Substitutions in a nanobody designed against ClpS

The target is the ATP-dependent Clp protease adaptor ClpS from an Armatimonadota bacterium: MSVAEMRTGTATDERQDTGTDAGLTLPRKVVLHNCSCHTFQQVIVALVKSLNMSTDQAEQLAWMVHLTGAAVVYEGDVERCELIASQIEAWAGPGSTGLPLKVTVEE

The starting nanobody is: QVQLQESGGGLVQAGGSLRLSCAASGSVSSLKNLGWYRQAPGKQREFVAISHGEKTKYAGSVKGRFTISRDNAKNTVYLQMNSLEPEDTAVYYCNVLQNLILYWGQGTQVTVSA

Structure prediction before any mutation:
């Protein structure tokens, strides 16, 4: 696996308390990125613990990340996404290089 | 909801071939993220093949012998299994990941006799 690109800088939109019908806040996505720094098992544990998903689902997602470079693992509001991304990094721990698992919150 | 039904399993002699089918029905939006797994008696379920879009990955033990494919018009996933060995004996399961929900079939038995 290679880390093709890391999309950082999760845009944290300021919450709008307007009554506009246009809707300025989009759901956010937690995106897990491929890296050579963590084992398959570390990734599976991180997904299971952070998202309470089954090990089967976590394994399928890990393979998707390996195969295509990235996969969406959660979609929801920005605060929830930021919490989940932080939990995934915490459960995965440092990788072989000492760097955290690459997890971003994207639009 | 997506429902998956495998077929095509059976008894075959070593060196033979089988083609497994997995028919998807229900609220199928696309067959983009799909896989095959197998479980032999007394063993944990193991990865066999996965497809995401046009990309595929195979377990090392089956690479070169098995081919995953699909027919989107029929909402059907296939696993072509060639050069079968007794160690390939297992219940084979297909799965589909759609909208972050993993759906499994009921499995089909493949038995490879020496």
């Amino acid at each position: 696996m290679s880390v093709a690109e890391m999309r950082t800088g999760t845009a944290t939109d300021e919450r709008q308390d307007t009554g506009t019908d246009a809707g300025l806040t989009l759901p956010r996505k937690v995106v897990l990125h491929n890296c050579s720094c963590h084992t398959f098992q570390q990734v599976i544990v991180a997904l299971v613990k952070s998202l309470n998903m089954s090990t089967d689902q976590a394994e399928q997602l890990a393979w998707m990340v390996h195969l295509t470079g990235a996969a969406v693992v959660y979609e929801g509001d920005v605060e929830r996404c930021e919490l989940i991304a932080s939990q995934i990094e915490a459960w995965a721990g440092p990788g072989s290089t000492g760097l955290p698992l690459k997890v971003t919150v994207e639009e | 909801q997506v429902q998956l039904q495998e077929s095509g399993g059976g008894l075959v002699q070593a060196g033979g071939s089988l083609r497994l089918s997995c028919a998807a029905s229900g609220s199928v939006s696309s067959l983009k993220n799909l896989g095959w797994y197998r479980q032999a008696p007394g063993k944990q379920r193991e990865f066999v093949a996965i497809s995401h879009g046009e990309k595929t990955k195979y377990a090392g033990s089956v690479k070169g012998r098995f081919t995953i494919s699909r027919d989107n018009a029929k909402n059907t996933v296939y696993l072509q299994m060639n050069s079968l060995e007794p160690e390939d004996t297992a219940v084979y399961y297909c799965n589909v990941l759609q909208n972050l929900i993993l759906y499994w079939g009921q499995g089909t038995q493949v038995t490879v006799s020496a």

The site spans a helical stretch of the target, from D56 to T68, and strand residues V72 to E75. Numbering is sequential along each chain, with no antibody scheme. All structures and binding changes here are computed, and none is measured. Each round alters the template, the best design so far, and is compared with it. Substitutions are always in the binder.

Binder N95, in CDR3, hydrogen-bonds to target Q60. Does N95P damage the interface?

Prediction: Yes, binding likely suffers. No reliable pose emerges. Proline cannot supply the side-chain hydrogen bond and may also distort the backbone.

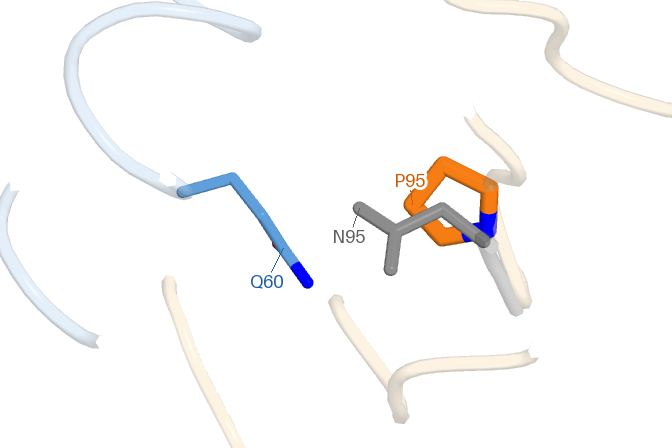
N95P laid onto the template's pose near target Q60, with the old side chain gray, the new one orange and target residues blue. Dashes in these pictures mark polar contacts in a single prediction; only those that persist from model to model count as bonds in the text.

Binder G35 in CDR1 grazes target Q60, and binder T56 in CDR2 grazes target L67. What does G35Y/T56V do to binding?

Prediction: Decline. The modelled pose is uncertain. Tyrosine may crowd the space glycine leaves open, but either substitution could be responsible.

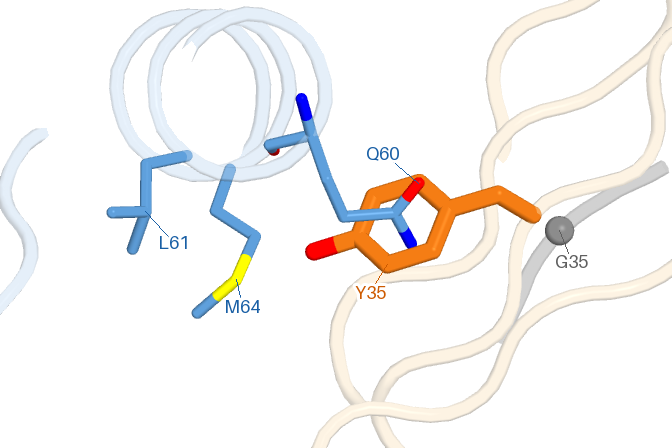
G35Y laid onto the template's pose, with target Q60, L61 and M64.

Binder L102, in CDR3, rests against target D56, Q57 and Q60. If the binder carried L102Y, would binding get stronger?

Prediction: No, it would weaken sharply. The model finds no dependable placement. A long, rigid ring probably fits poorly where leucine lies along these polar side chains.

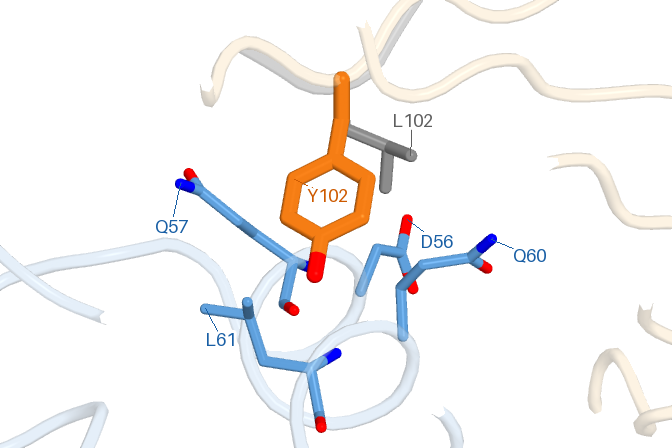
L102Y laid onto the template's pose, with target D56, Q57, Q60 and L61.

Binder G35 makes only glancing contact with target Q60. Is G35Q positive, negative or null for affinity?

Prediction: Negative, most likely. The binder has no settled pose. Both variants with a side chain here do worse, suggesting little spare room.

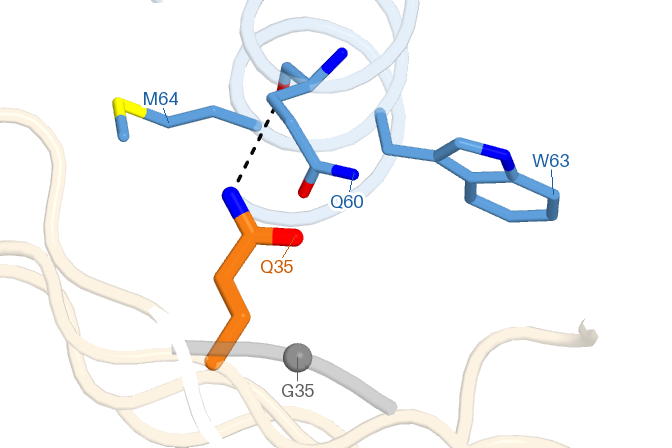
G35Q with target Q60, W63 and M64.

Binder L100, in CDR3, lies against target V73 and Y74, and its backbone hydrogen-bonds to target Q57. Can you tell whether L100Y harms the interface?

Prediction: Yes, binding likely suffers. The pose becomes unreliable. This patch of strand may suit a compact aliphatic group better than a phenol ring.

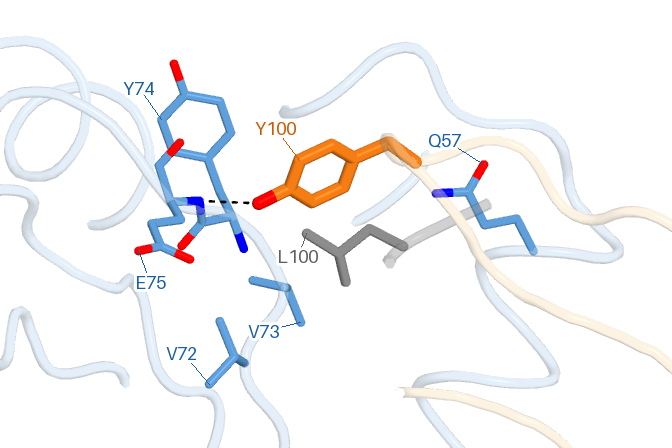
L100Y with target Q57 and V72 to E75.

L100G removes that same side chain from target V73 and Y74. What verdict describes the consequence?

Prediction: Decline. No convincing complex is modelled. Glycine could still make the backbone bond to target Q57, so lost packing or a looser loop is the likelier cause.

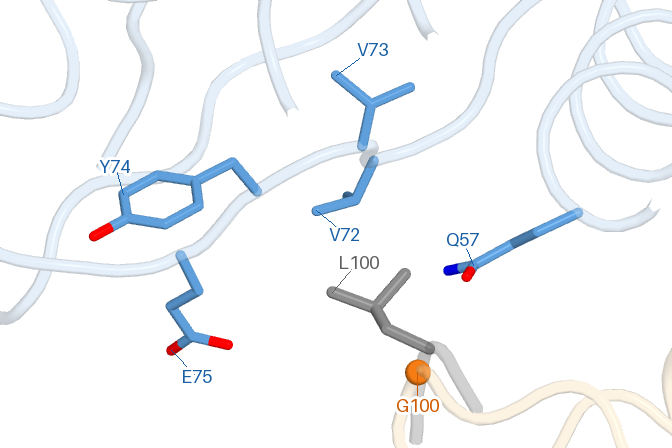
L100G laid onto the template's pose, with target Q57 and V72 to E75.

Binder L34, in CDR1, brushes target Q60, while binder L102 contacts target D56, Q57 and Q60. Would L34N/L102W strengthen binding?

Prediction: No, it would weaken greatly. The placement is unresolved. Tryptophan may repeat tyrosine's problem at 102, though asparagine at 34 could also unsettle the nanobody's fold.

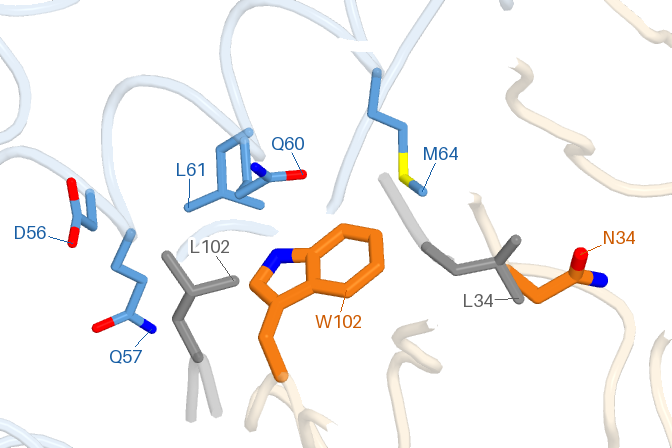
L34N/L102W with target D56, Q57, Q60, L61 and M64.

Binder L97, in CDR3, nestles among target Q60, L61 and M64. How would you rate L97W for affinity?

Prediction: Strongly negative, most likely. No trustworthy pose is found. The indole is probably too large for this largely nonpolar spot on the helix.

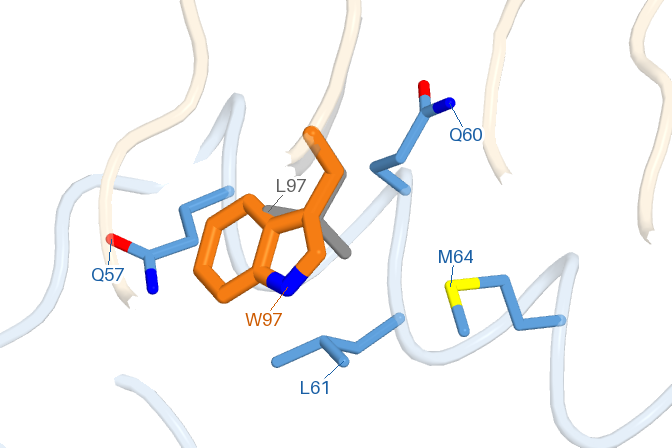
L97W laid onto the template's pose, with target Q57, Q60, L61 and M64.

Binder K57, in CDR2, leans on target W63 and H66, and binder L100 meets target Q57, V73 and Y74. Does K57F/L100S damage the interface?

Prediction: Yes, binding likely suffers badly. The model cannot place the binder with confidence. Serine gives up most of leucine's nonpolar surface, but its share of the loss cannot be separated from phenylalanine's.

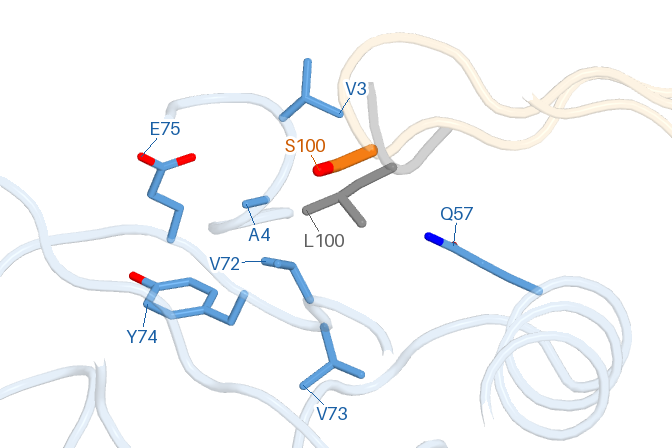
L100S with target Q57 and V72 to E75, plus V3 and A4.

Binder N33, in CDR1, touches target M64. Describe the effect of N33V.

Prediction: Decline. The pose is in doubt. Valine would seem to suit a methionine neighbour, so the contact does not explain this; polarity or backbone shape may matter more.

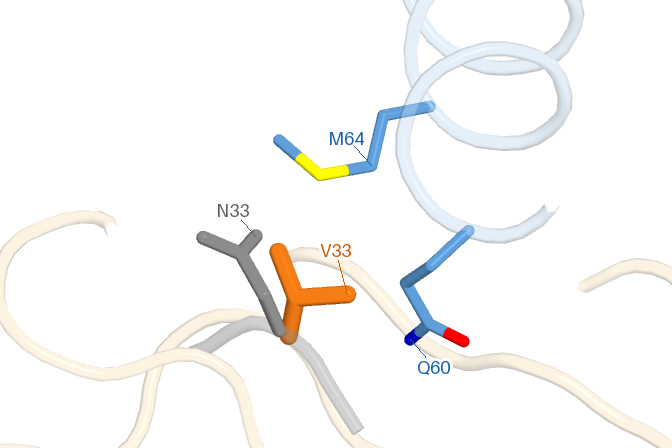
N33V laid onto the template's pose, with target Q60 and M64.

If L102N replaced the binder leucine lying along target D56, Q57 and Q60, would binding get stronger?

Prediction: No, it would weaken instead. No firm placement results. Although these neighbours are polar, their side chains contain hydrocarbon segments that leucine probably covers better.

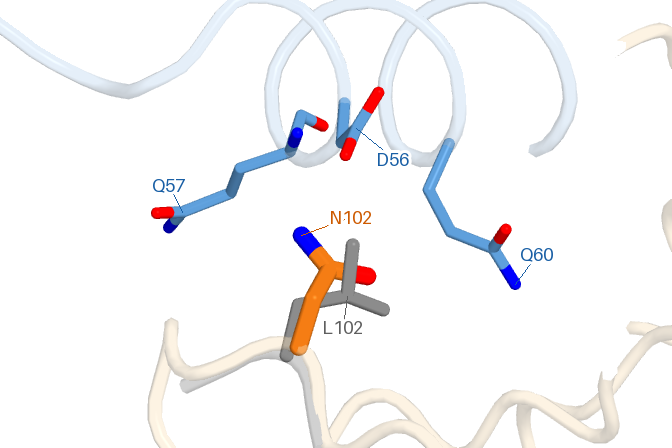
L102N laid onto the template's pose, with target D56, Q57 and Q60.

N95T changes the binder asparagine that hydrogen-bonds to target Q60. Is it positive, negative or null for affinity?

Prediction: Null, most likely. Threonine also hydrogen-bonds to target Q60, so a small polar side chain appears sufficient. The template keeps asparagine.

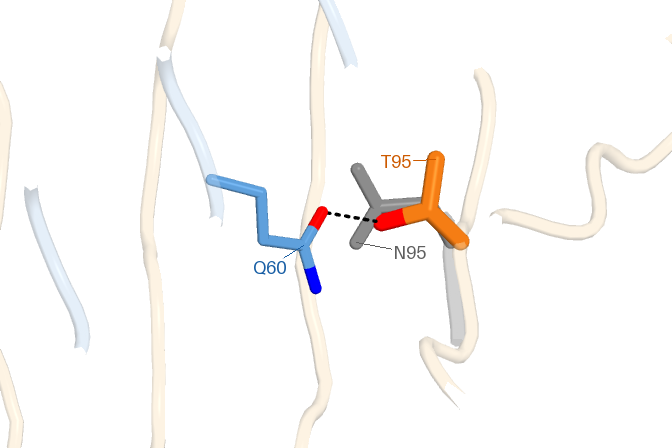
N95T with target Q60.

Binder N33 sits against target M64. Would you say N33H harms the interface?

Prediction: No, binding likely holds. Histidine keeps that contact, while binder K57 gains target L67 and binder I50 loses target Q60. Like asparagine, and unlike valine, histidine is polar and unbranched at its beta carbon, which may explain the tolerance. The template is unchanged.

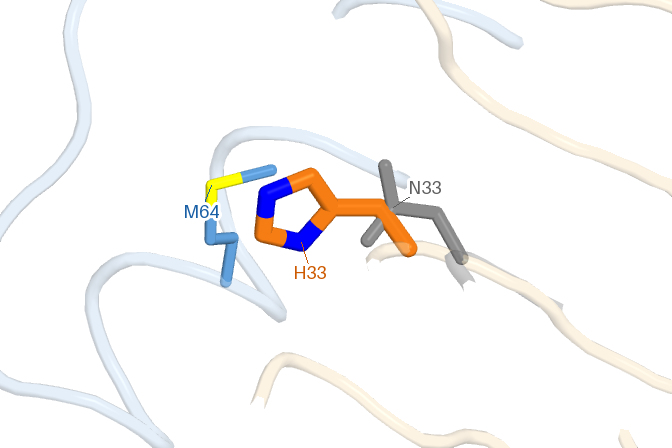
N33H with target M64.

Binder L34 only skims target Q60, and binder K57 contacts target W63 and H66. Sum up L34V/K57E.

Prediction: Improvement. Binder V34 still skims target Q60, and binder E57 retains target W63 but loses H66. These contacts do not explain the gain, and neither substitution can be credited alone. Both enter the template.

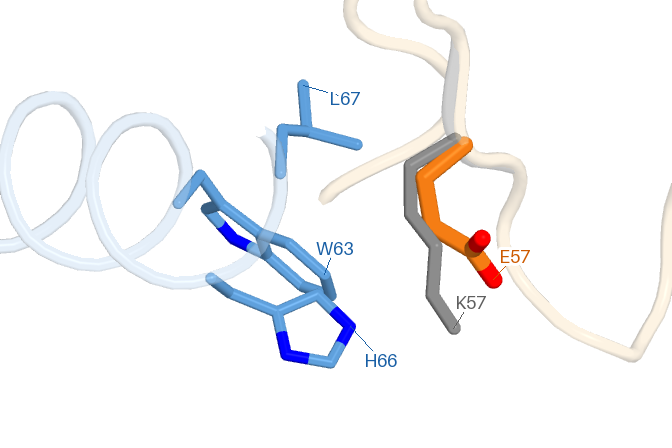
K57E with target W63, H66 and L67.

In this template, binder H52 in CDR2 touches target M64 and T68. With H52V, would binding get stronger?

Prediction: Yes, it would get stronger. Valine keeps both contacts and adds target L67, while binder L100 picks up target L61. A compact nonpolar side chain probably suits this hydrophobic end of the helix better than imidazole. H52V is carried forward.

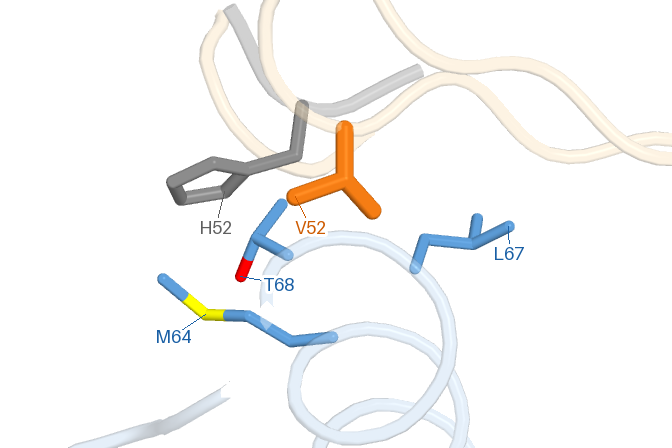
H52V with target M64, L67 and T68.

Binder N95 hydrogen-bonds to target Q60. Binder L100 bonds through its backbone to target Q57 and now touches target L61, V73 and Y74. Rate N95R/L100K for affinity.

Prediction: Strongly negative, most likely. The complex has no reliable pose. Arginine may be too long for its place, and lysine brings charge to a nonpolar patch; either or both could be the cause.

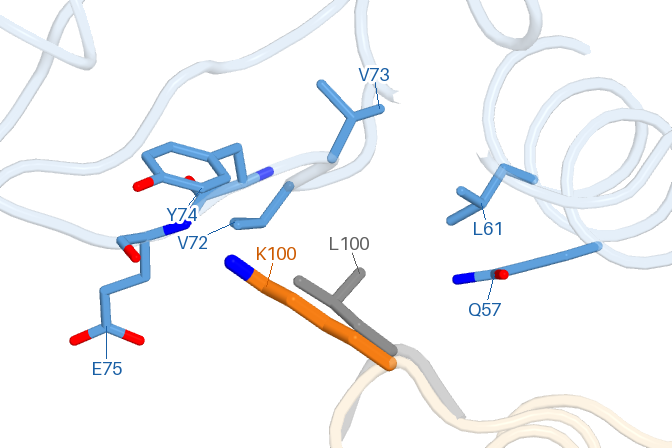
L100K laid onto the template's pose, with target Q57, L61 and V72 to E75.

Binder V96, in CDR3, has no consistent contact with the target. Does V96N damage the interface?

Prediction: No, it likely benefits binding. Asparagine just reaches target Q60, binder N33 regains contact with target M64, and binder L100 loses target L61. With so little direct contact, the benefit may come from a shift in loop shape. V96N joins the template.

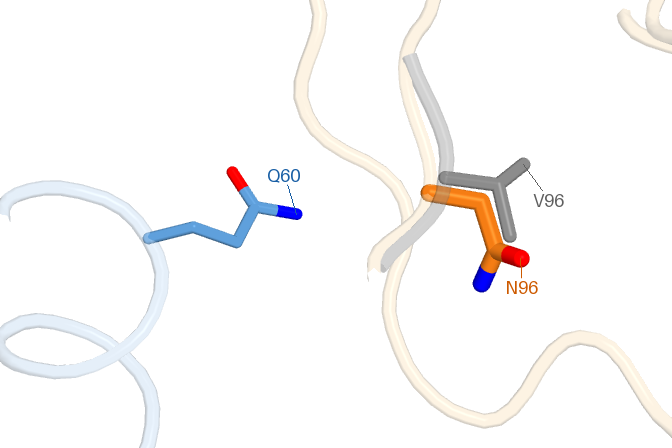
V96N with target Q60.

Binder L97 contacts target Q60, L61 and M64. Binder L100 contacts target V73 and Y74, with its backbone bond to target Q57. Briefly, what does L97F/L100M do to binding?

Prediction: A steep decline. Phenylalanine keeps leucine's contacts and adds target Q57, while methionine keeps the backbone bond and target V73 but loses Y74. Crowding at 97 or poorer strand packing at 100 would each fit the earlier rounds, but this pair cannot distinguish them.

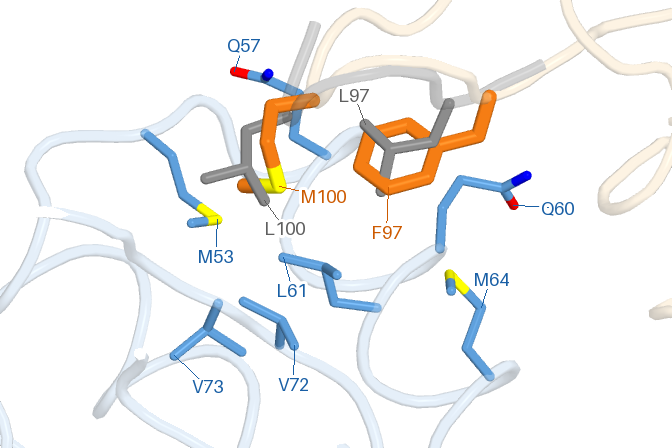
L97F/L100M with target Q57, Q60, L61, M64, V72 and V73, plus M53.

The best design overall carries L34V/H52V/K57E/V96N. It has a confidently modelled interface and is predicted to bind far better than the start: QVQLQESGGGLVQAGGSLRLSCAASGSVSSLKNVGWYRQAPGKQREFVAISVGEKTEYAGSVKGRFTISRDNAKNTVYLQMNSLEPEDTAVYYCNNLQNLILYWGQGTQVTVSA

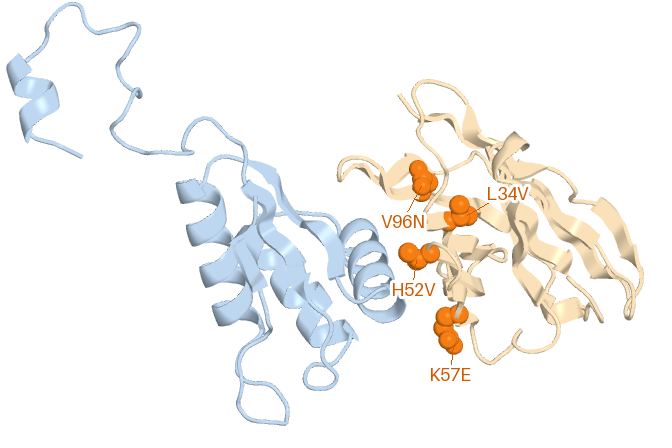
The final complex, with the target pale blue, the binder pale orange and the side chains that differ from the start as orange spheres.

Against this target, the predictions favor three leucines in CDR3. Binder L97 covers target Q60, L61 and M64; binder L100 covers target V73 and Y74 and bonds through its backbone to target Q57; and binder L102 lies along target D56, Q57 and Q60. Every variant replacing one of them fares worse.

Target Q60 appears to want small polar partners: asparagine or threonine at binder 95, and binder N33, which hydrogen-bonds to it in the final model. Asparagine is also favored at binder 96. Target M64, L67 and T68 suit valine at binder 52, and the V34/E57 pair is favored as a unit. Completing the modelled interface, binder F47, I50 and E57 surround target W63, binder K55 touches target L67, binder Y37 hydrogen-bonds to target E59, and binder W104 rests on target D56.

The predictions argue against aromatic rings in place of the three leucines, glycine at binder 100, asparagine at 102, proline at 95, valine at 33 and added bulk at 35.